Substitutions in a minibinder against a Fundidesulfovibrio surface-adhesin E family protein

The starting design was a helical, 77-residue minibinder set against the strands, loops and a neighbouring helix of a surface-adhesin E family protein from Fundidesulfovibrio. All structures and effects here were computed, and none was measured.

Target sequence: MLAICTGLLQSGLAQAQPQTQAQPKAQAQPQTQPQTQAQPKAQAQPQTQTQELMQYATKNGDEILYDKGSVREEGKGVFSFINVVRMSEENAKKYSSQQGYSDVCHKSMQIMAMDCGAKSYVIKKVVDSDKSGKILNSIDPEDQKFKPIVSGSAMESLQAIICK

Starting design: VIDVSAVKSMSFAELYFILLQVYKKKIRKTKKKKKSKKKQKKEEKKIREKIRILALELFLNKGGEKEFKEAVRELLQ

The two are predicted to dock like this:
Amino acid sequence: MLAICTGLLQSGLAQAQPQTQAQPKAQAQPQTQPQTQAQPKAQAQPQTQTQELMQYATKNGDEILYDKGSVREEGKGVFSFINVVRMSEENAKKYSSQQGYSDVCHKSMQIMAMDCGAKSYVIKKVVDSDKSGKILNSIDPEDQKFKPIVSGSAMESLQAIICK
Amino acid sequence: VIDVSAVKSMSFAELYFILLQVYKKKIRKTKKKKKSKKKQKKEEKKIREKIRILALELFLNKGGEKEFKEAVRELLQ
């Protein structure tokens, strides 16, 4: 996996169009990590939306993670969850230039469903955001057909985690 | 230059770029008198969204050359 590419093609399609996609979590984005507890002030911290991003793959300079707290069983061995591709700075700049974003997209988040019995998955929504959590663009894919998980893929690694 | 044999080692950005180039070649071939800029812009937006999904699938559920060719076929279909 050292094959680095020639993606030097950033045709700077700069276009300042910050889309404010009111994702229920893209705001108040405090990189909340397990923080302090045992605080003497003992105030019950409200349940803020904290992402538990767990990295399950690294590929070509990009980190691939999922939000452990977002996993929900929709029934019959089908789970929904949030997946995140967190790009290296170099890859983020290339991608953002190709998209024409005015800011650098550091994360591409996907809402997914995975069918553990059929060993398949589908991407239900994609949200691109910058480092500060500002939403740059989002799409709802028209094709909602589940696709088989390919052996050796990052999705297979995630399947092993989510489907036990 | 597109080397499909290297698809397995590409980053997400590279996959997006390559599929975008495939689309651009198609659009030069099918450039007709457009009905309106608004309709053309809407079509381009939809295809770029499809390219992003295909690139994500190739990146996350990666396959090799066969899967890339299928994605191209779907994109150009």
């Amino acid at each position: 996996m050292l094959a680095i590419c020639t993606g030097l093609l950033q045709s700077g399609l700069a276009q300042a169009q910050p889309q404010t996609q009111a994702q229920p979590k893209a705001q108040a984005q405090p990189q909340t990590q397990p923080q302090t507890q045992a605080q003497p002030k003992a105030q019950a911290q409200p349940q803020t939306q904290t992402q538990e991003l767990m990295q399950y793959a690294t590929k070509n300079g990009d980190e691939i993670l999922y939000d452990k707290g977002s996993v929900r069983e929709e029934g019959k061995g089908v789970f929904s969850f949030i997946n995140v591709v967190r790009m290296s700075e170099e890859n983020a700049k290339k991608y953002s230039s190709q998209q024409g974003y005015s800011d650098v997209c550091h994360k591409s988040m996907q809402i997914m469903a995975m069918d553990c019995g059929a060993k398949s998955y589908v991407i239900k929504k994609v949200v691109d955001s910058d480092k500060s959590g500002k939403i740059l663009n989002s799409i709802d894919p028209e094709d909602q057909k589940f696709k088989p998980i390919v052996s050796g893929s990052a999705m297979e690694s995630l399947q092993a985690i989510i489907c036990k | 230059v597109i080397d499909v044999s290297a698809v397995k080692s590409m980053s997400f950005a590279e996959l997006y770029f390559i599929l975008l180039q495939v689309y651009k070649k198609k659009i030069r071939k099918t450039k007709k008198k457009k009905k309106s800029k608004k309709k053309q812009k809407k079509e381009e937006k939809k295809i770029r969204e499809k390219i992003r999904i295909l690139a994500l699938e190739l990146f996350l559920n990666k396959g090799g050359e066969k899967e890339f060719k299928e994605a191209v076929r779907e994109l150009l279909q």

The binder's second helix lay against target Tyr95, Gln98 and Gln99. Its third helix crossed the strands from target Ile139 to Ile64, and the following loop met the target loop around Val150. Each mutant was compared with the parent sequence, the best design at that point. Below, substituted residues belong to the binder and their contact partners to the target.

The first mutant combined Glu14→Gln, at a position without a stable contact, with Ile53→Met, where isoleucine touched Ile139 and Pro141. Predicted affinity stayed about level. Gln14 hydrogen-bonded to Asn60 and Met53 also reached Ile123 and Val126, but the wider coverage apparently added little.

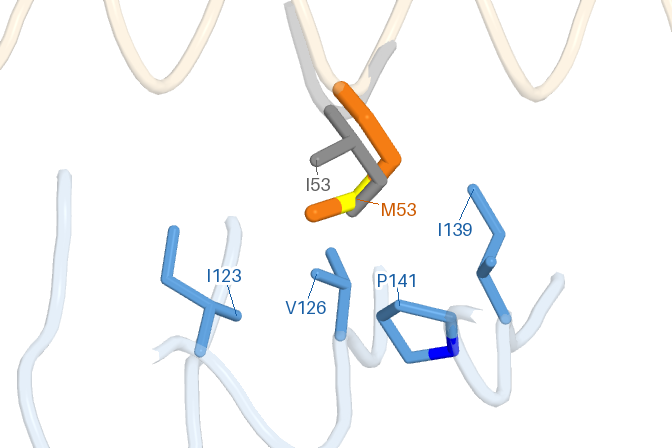
Ile53→Met near Ile123, Val126, Ile139 and Pro141, with the old side chain gray, the new one orange and target residues blue. The close-ups each come from a single predicted structure, whose polar contacts are dashed; the description keeps to bonds found in a majority of the models.

Tyr16→Ser and Leu20→Ser replaced a ring that lay against Gln98 and hydrogen-bonded to Gln99, and a leucine with no lasting partner. Computed binding was essentially unchanged. Ser16 only grazed the target helix, suggesting that the tyrosine's contacts were dispensable.

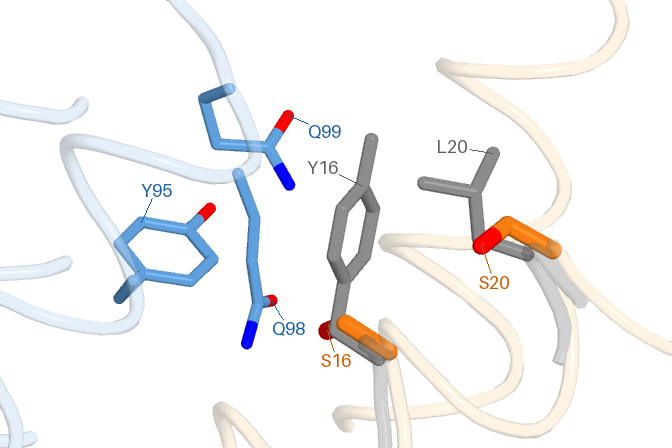
Tyr16→Ser and Leu20→Ser with target Tyr95, Gln98 and Gln99.

Tyr16→Phe removed the same tyrosine's hydroxyl, while Phe59→Leu replaced a ring touching target Lys59, Asp62, Ile64 and Val85. Predicted affinity rose, and this mutant became the parent sequence. Phe16 lost the hydrogen bond but added Tyr95 to its packing, Leu59 left Asp62, and a backbone hydrogen bond to target Lys59 now came from binder Lys8. Better nonpolar fit may have helped, though neither substitution was tested alone.

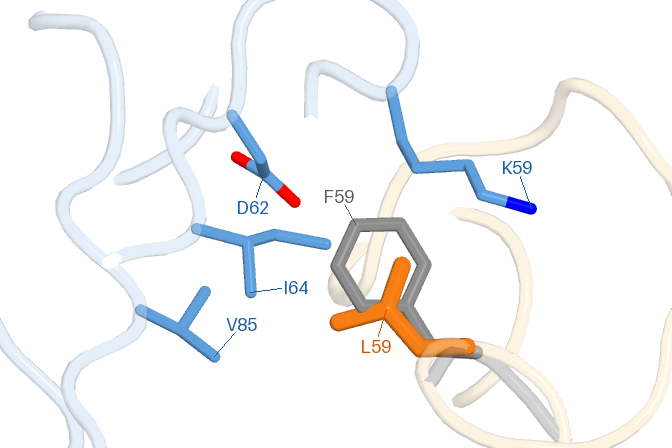
Phe59→Leu with target Lys59, Asp62, Ile64 and Val85.

Glu14→Leu and Asn61→Asp came next. In this parent Glu14 hydrogen-bonded to Asn60, and Asn61 to Ser153 and the backbone of Pro148 and Val150. Computed binding held steady. Leu14 lost its partner, and Asp61, whose side chain lacks a donor, lost the Pro148 bond but kept the others, perhaps enough to hold the loop.

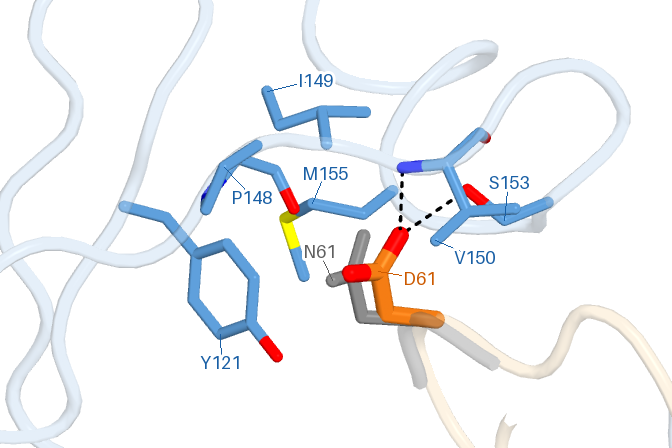
Asn61→Asp with target Pro148, Val150 and Ser153.

Phe16→Tyr and Phe17→Ser altered two rings resting on Gln98, the first also on Tyr95 and Gln99. There was no clear change in predicted affinity. Tyr16 left Tyr95 and Ser17 hydrogen-bonded to Gln98, whose amide seemed to accept a polar neighbour as readily as a ring.

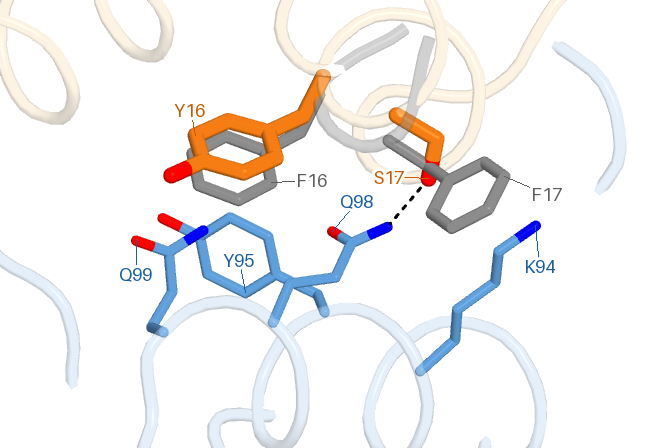
Phe16→Tyr and Phe17→Ser with target Tyr95, Gln98 and Gln99.

Glu57→Lys reversed a charge paired with Lys147, and Glu67→Leu changed a residue that skimmed Val150. Computed binding remained similar. Lys57 formed a salt bridge with Asp143 and Leu67 settled against Val150, so one ion pair may have stood in for another.

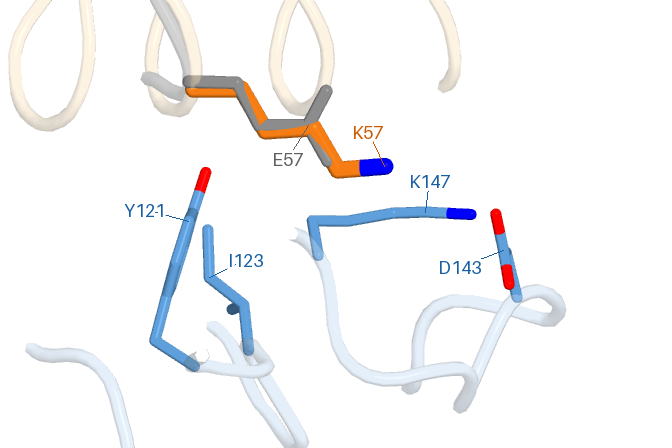
Glu57→Lys with target Asp143 and Lys147.

Glu49→Asp shortened a side chain lying on Ile139, and Leu60→Glu put a charge where leucine met Ile64 and Met155. Predicted affinity hardly moved. Asp49 stayed on Ile139, while Glu60 hydrogen-bonded to Asn83 and kept the backbone bonds to Ala154 and Met155. Those bonds need no particular side chain, which may explain the tolerance.

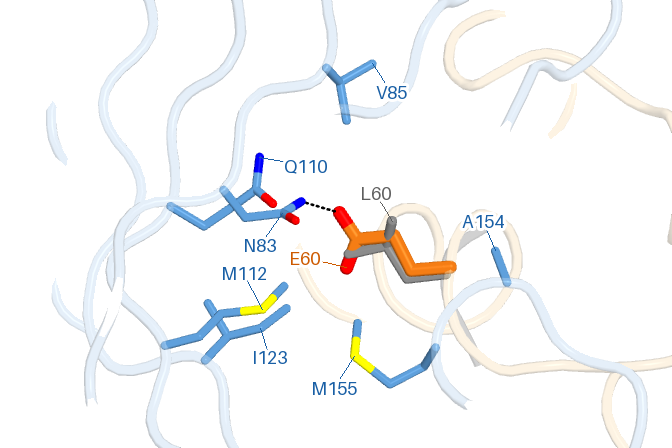
Leu60→Glu with target Asn83, Ala154 and Met155.

Phe12→Arg replaced a ring packed against Met87 and Tyr95, and Glu14→Asn shortened the partner of Asn60. The pair left computed binding about where it was. Asn14 nearly lost contact, while Arg12 hydrogen-bonded to Tyr95 and Ser108 and paired with Asp128. Binder Arg52 lost its own bridge to Asp128, so the gain was probably just an exchange.

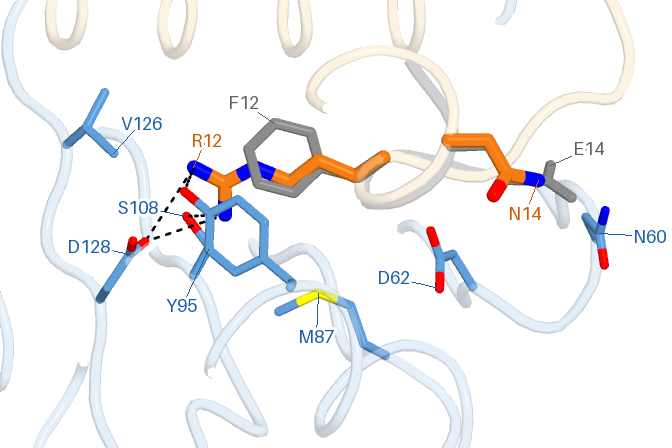
Phe12→Arg and Glu14→Asn with target Asn60, Tyr95, Ser108 and Asp128.

Arg52→Lys was combined with Leu59→Phe. The arginine had bonded to Tyr101, Asn137 and Asp128 and leaned on Ile139, and the leucine had touched target Lys59, Ile64 and Val85. Predicted affinity was comparable to the parent's. Phe59 recovered its original contacts, and Lys52 hydrogen-bonded to Tyr95, Gln99 and Tyr101 while keeping the Asp128 bridge, apparently a conservative replacement.

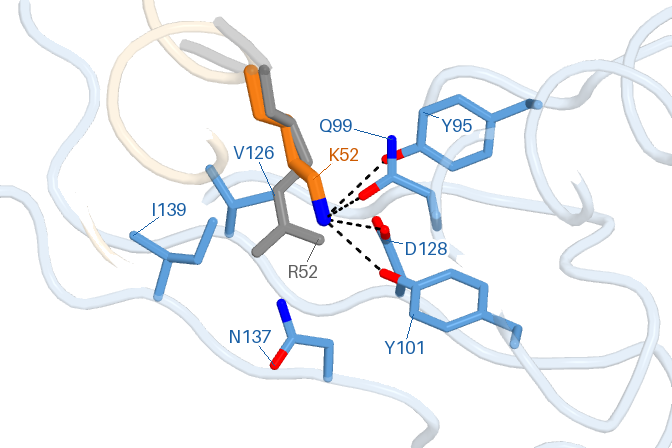
Arg52→Lys with target Tyr95, Gln99, Tyr101 and Asp128.

Glu49→Trp and Glu57→Phe put rings in place of the acids beside Ile139 and Lys147, respectively. Computed binding went neither clearly up nor down. Each ring packed against its predecessor's partner, suggesting that the Lys147 salt bridge was not essential.

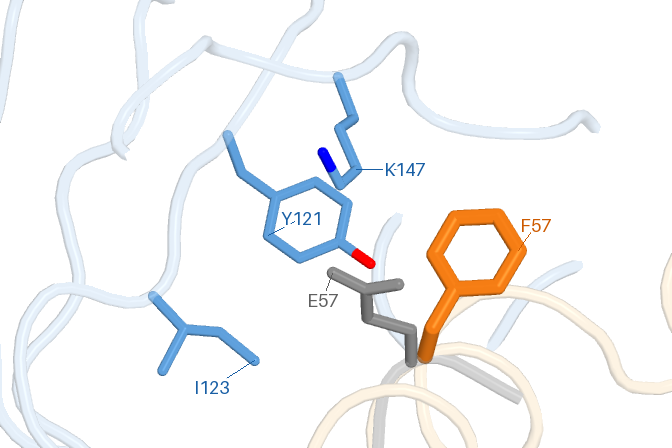
Glu57→Phe with target Tyr121, Ile123 and Lys147.

Ser9→Tyr changed a residue at the fringe of target Lys59 and Asn60, and Arg52→Thr removed the arginine bonded to Tyr101, Asp128 and Asn137. Computed binding went up, and both substitutions entered the parent sequence. Tyr9 remained peripheral, Thr52 hydrogen-bonded to Gln99 while staying on Ile139, and binder Phe12 gained contact with Val85. An uncharged residue at 52 may cost less to strip of water, but its effect was not separated from that of Tyr9.

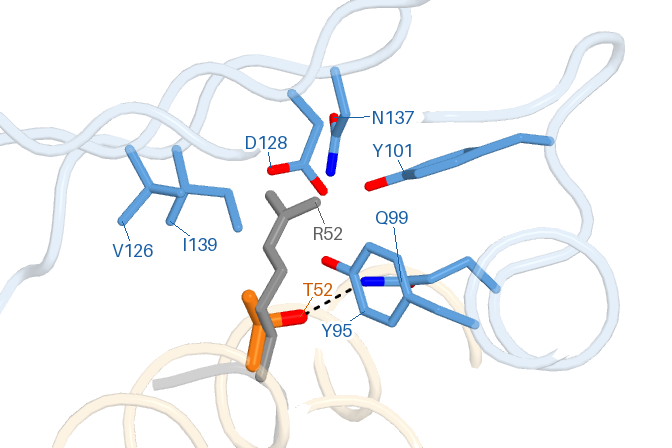
Arg52→Thr with target Gln99, Asp128 and Ile139.

Ala13→Ser and Glu49→Arg altered an alanine against Asn91 and Tyr95 and the glutamate on Ile139. Predicted affinity showed little response. Ser13 kept only Tyr95, and Arg49 still lay on Ile139, a contact that seemed indifferent to charge.

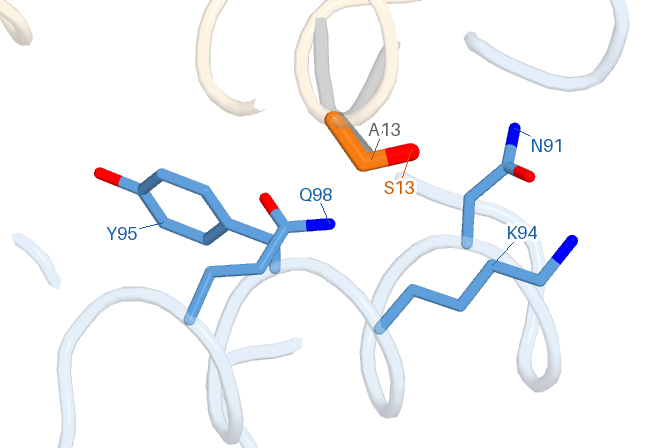
Ala13→Ser with target Asn91 and Tyr95.

Lys8→Arg and Thr52→Gln changed residues hydrogen-bonded to target Lys59 and Gln99, respectively. Computed binding roughly matched the parent's. Arg8 kept the backbone bond, and Gln52 added bonds to Tyr95 and Asp128, while binder Phe12 left Val85. The result was consistent with position 52 suiting neutral polar residues of either length.

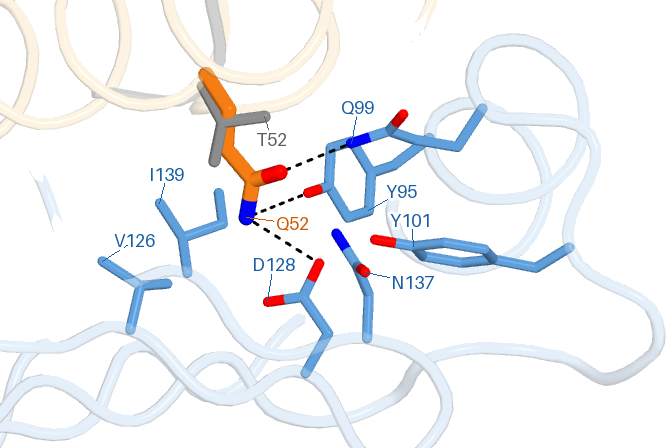
Thr52→Gln with target Tyr95, Gln99 and Asp128.

Leu59→Phe and Leu60→Trp enlarged adjacent leucines that together covered target Lys59, Ile64, Val85, Met112 and Met155. Predicted affinity fell, and the parent sequence was retained. Trp60 left Ile64 and spread onto Val85, Gln110, Tyr121 and Ile123 with its backbone bonds intact. Because Phe59 had been tolerated earlier, crowding by the indole, alone or with that ring, was a plausible cause, though the contacts did not establish it.

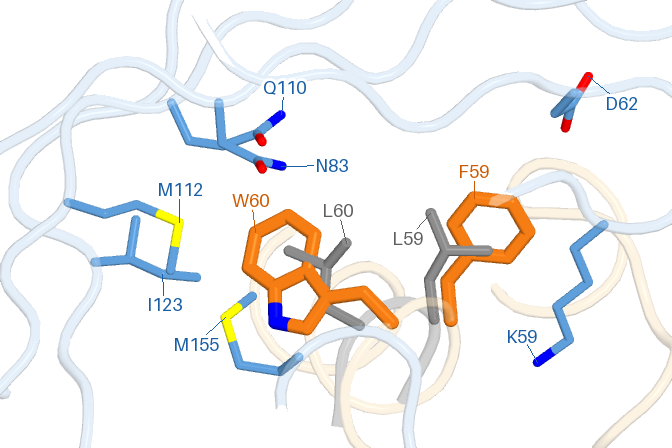
Leu59→Phe and Leu60→Trp with target Lys59, Gln110, Met112 and Met155.

Ala13→Ser and Phe17→Ser introduced hydroxyls where the parent touched Asn91, Tyr95 and Gln98. No appreciable shift in computed binding followed. Ser13 lost Asn91 and Ser17 scarcely reached Gln98, so these contacts probably contributed little.

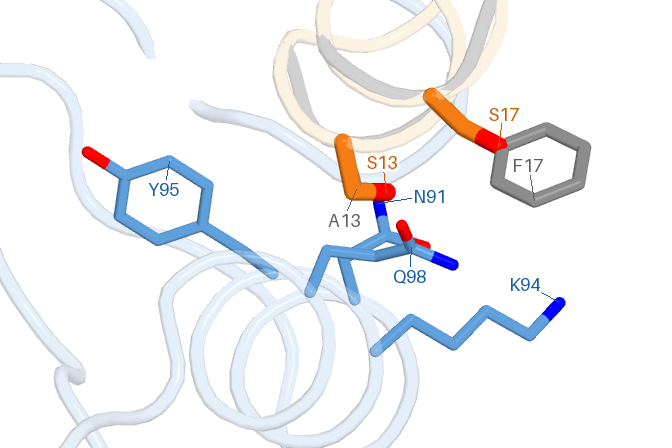
Ala13→Ser and Phe17→Ser with target Asn91, Tyr95 and Gln98.

Gln21→Met changed a residue that brushed Gln98, and Leu60→Val shortened the side chain on Ile64, Met112 and Met155. Predicted affinity was maintained. Met21 had no stable partner, and Val60 traded Met112 for Tyr121 while keeping its backbone bonds, suggesting that a smaller residue fitted adequately.

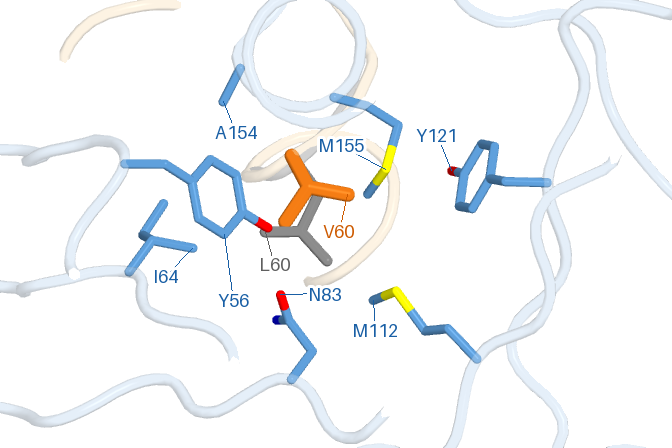
Leu60→Val with target Ile64, Met112, Tyr121 and Met155.

Met10→Gln and Phe17→Glu replaced a methionine loosely near target Lys59 and Asn60 and the ring on Gln98. Computed binding stayed much the same. Gln10 remained marginal, and Glu17 formed a salt bridge with Lys94 that may have offset the lost packing.

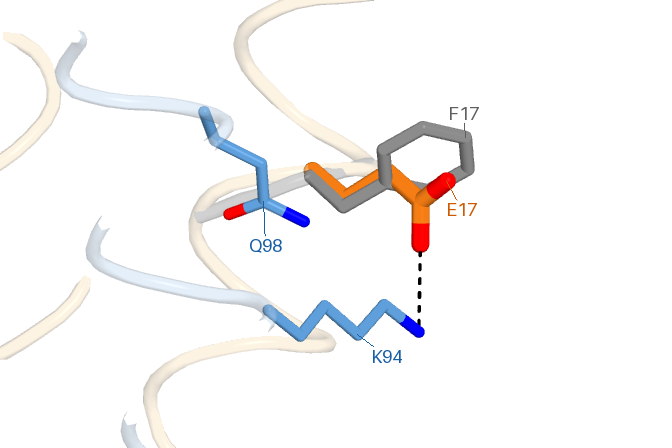
Phe17→Glu with target Lys94 and Gln98.

Tyr9→Arg and Leu59→Lys placed positive charges at the fringe near Asn60 and where leucine met target Lys59, Ile64 and Val85. Predicted affinity was again about equal. Arg9 stayed peripheral, while binder Lys59 left Ile64 and Val85 for a salt bridge with Asp62 and a bond to the backbone of target Lys59. These polar contacts may have compensated for the nonpolar ones.

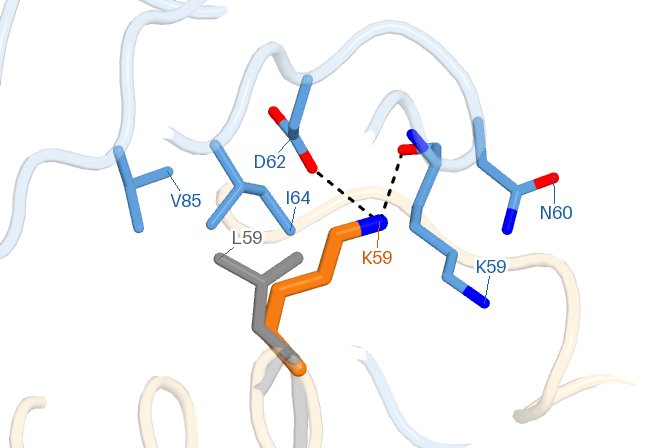
Leu59→Lys with target Lys59, Asp62, Ile64 and Val85.

The best design overall carried Ser9→Tyr, Tyr16→Phe, Arg52→Thr and Phe59→Leu. Its predicted affinity was above that of the starting design, and its interface was modelled with confidence.

Final design: VIDVSAVKYMSFAELFFILLQVYKKKIRKTKKKKKSKKKQKKEEKKIREKITILALELLLNKGGEKEFKEAVRELLQ

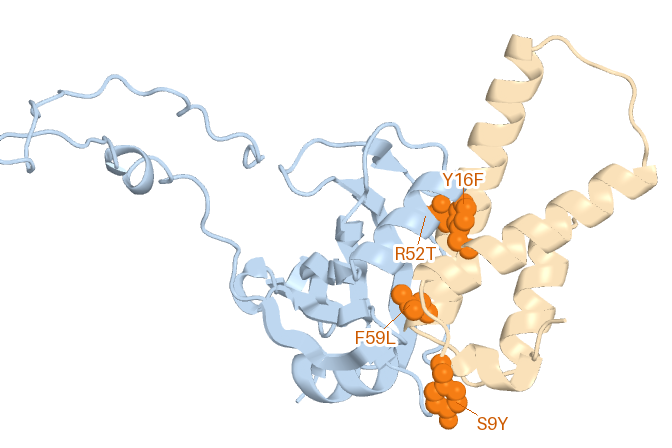
The final complex, with the target pale blue, the binder pale orange and side chains that differ from the start as orange spheres.

For this target, the predictions favor a largely nonpolar centre, with binder Phe12 and Phe16 against target Tyr95, Leu56 on Gln110 and Val126, and Leu59 and Leu60 over Ile64, Val85 and Met155. Beside it, the backbone of binder residue 60 bonded to Ala154 and Met155 in every variant, and Asn or Asp at 61 held the target loop around Val150. The predictions also favor a neutral polar residue, Thr or Gln, at binder position 52 near target Gln99. These preferences are inferred from paired substitutions, and positions 12, 16, 59 and 60 each tolerated a polar replacement in some setting.

Binder positions 13, 14, 17, 49 and 57 accepted varied chemistry, and new salt bridges or extra contacts there brought no clear predicted gain. The combination to avoid is Phe59 with Trp60, where the predictions favor medium-sized aliphatic side chains even though the rings touched more of the target.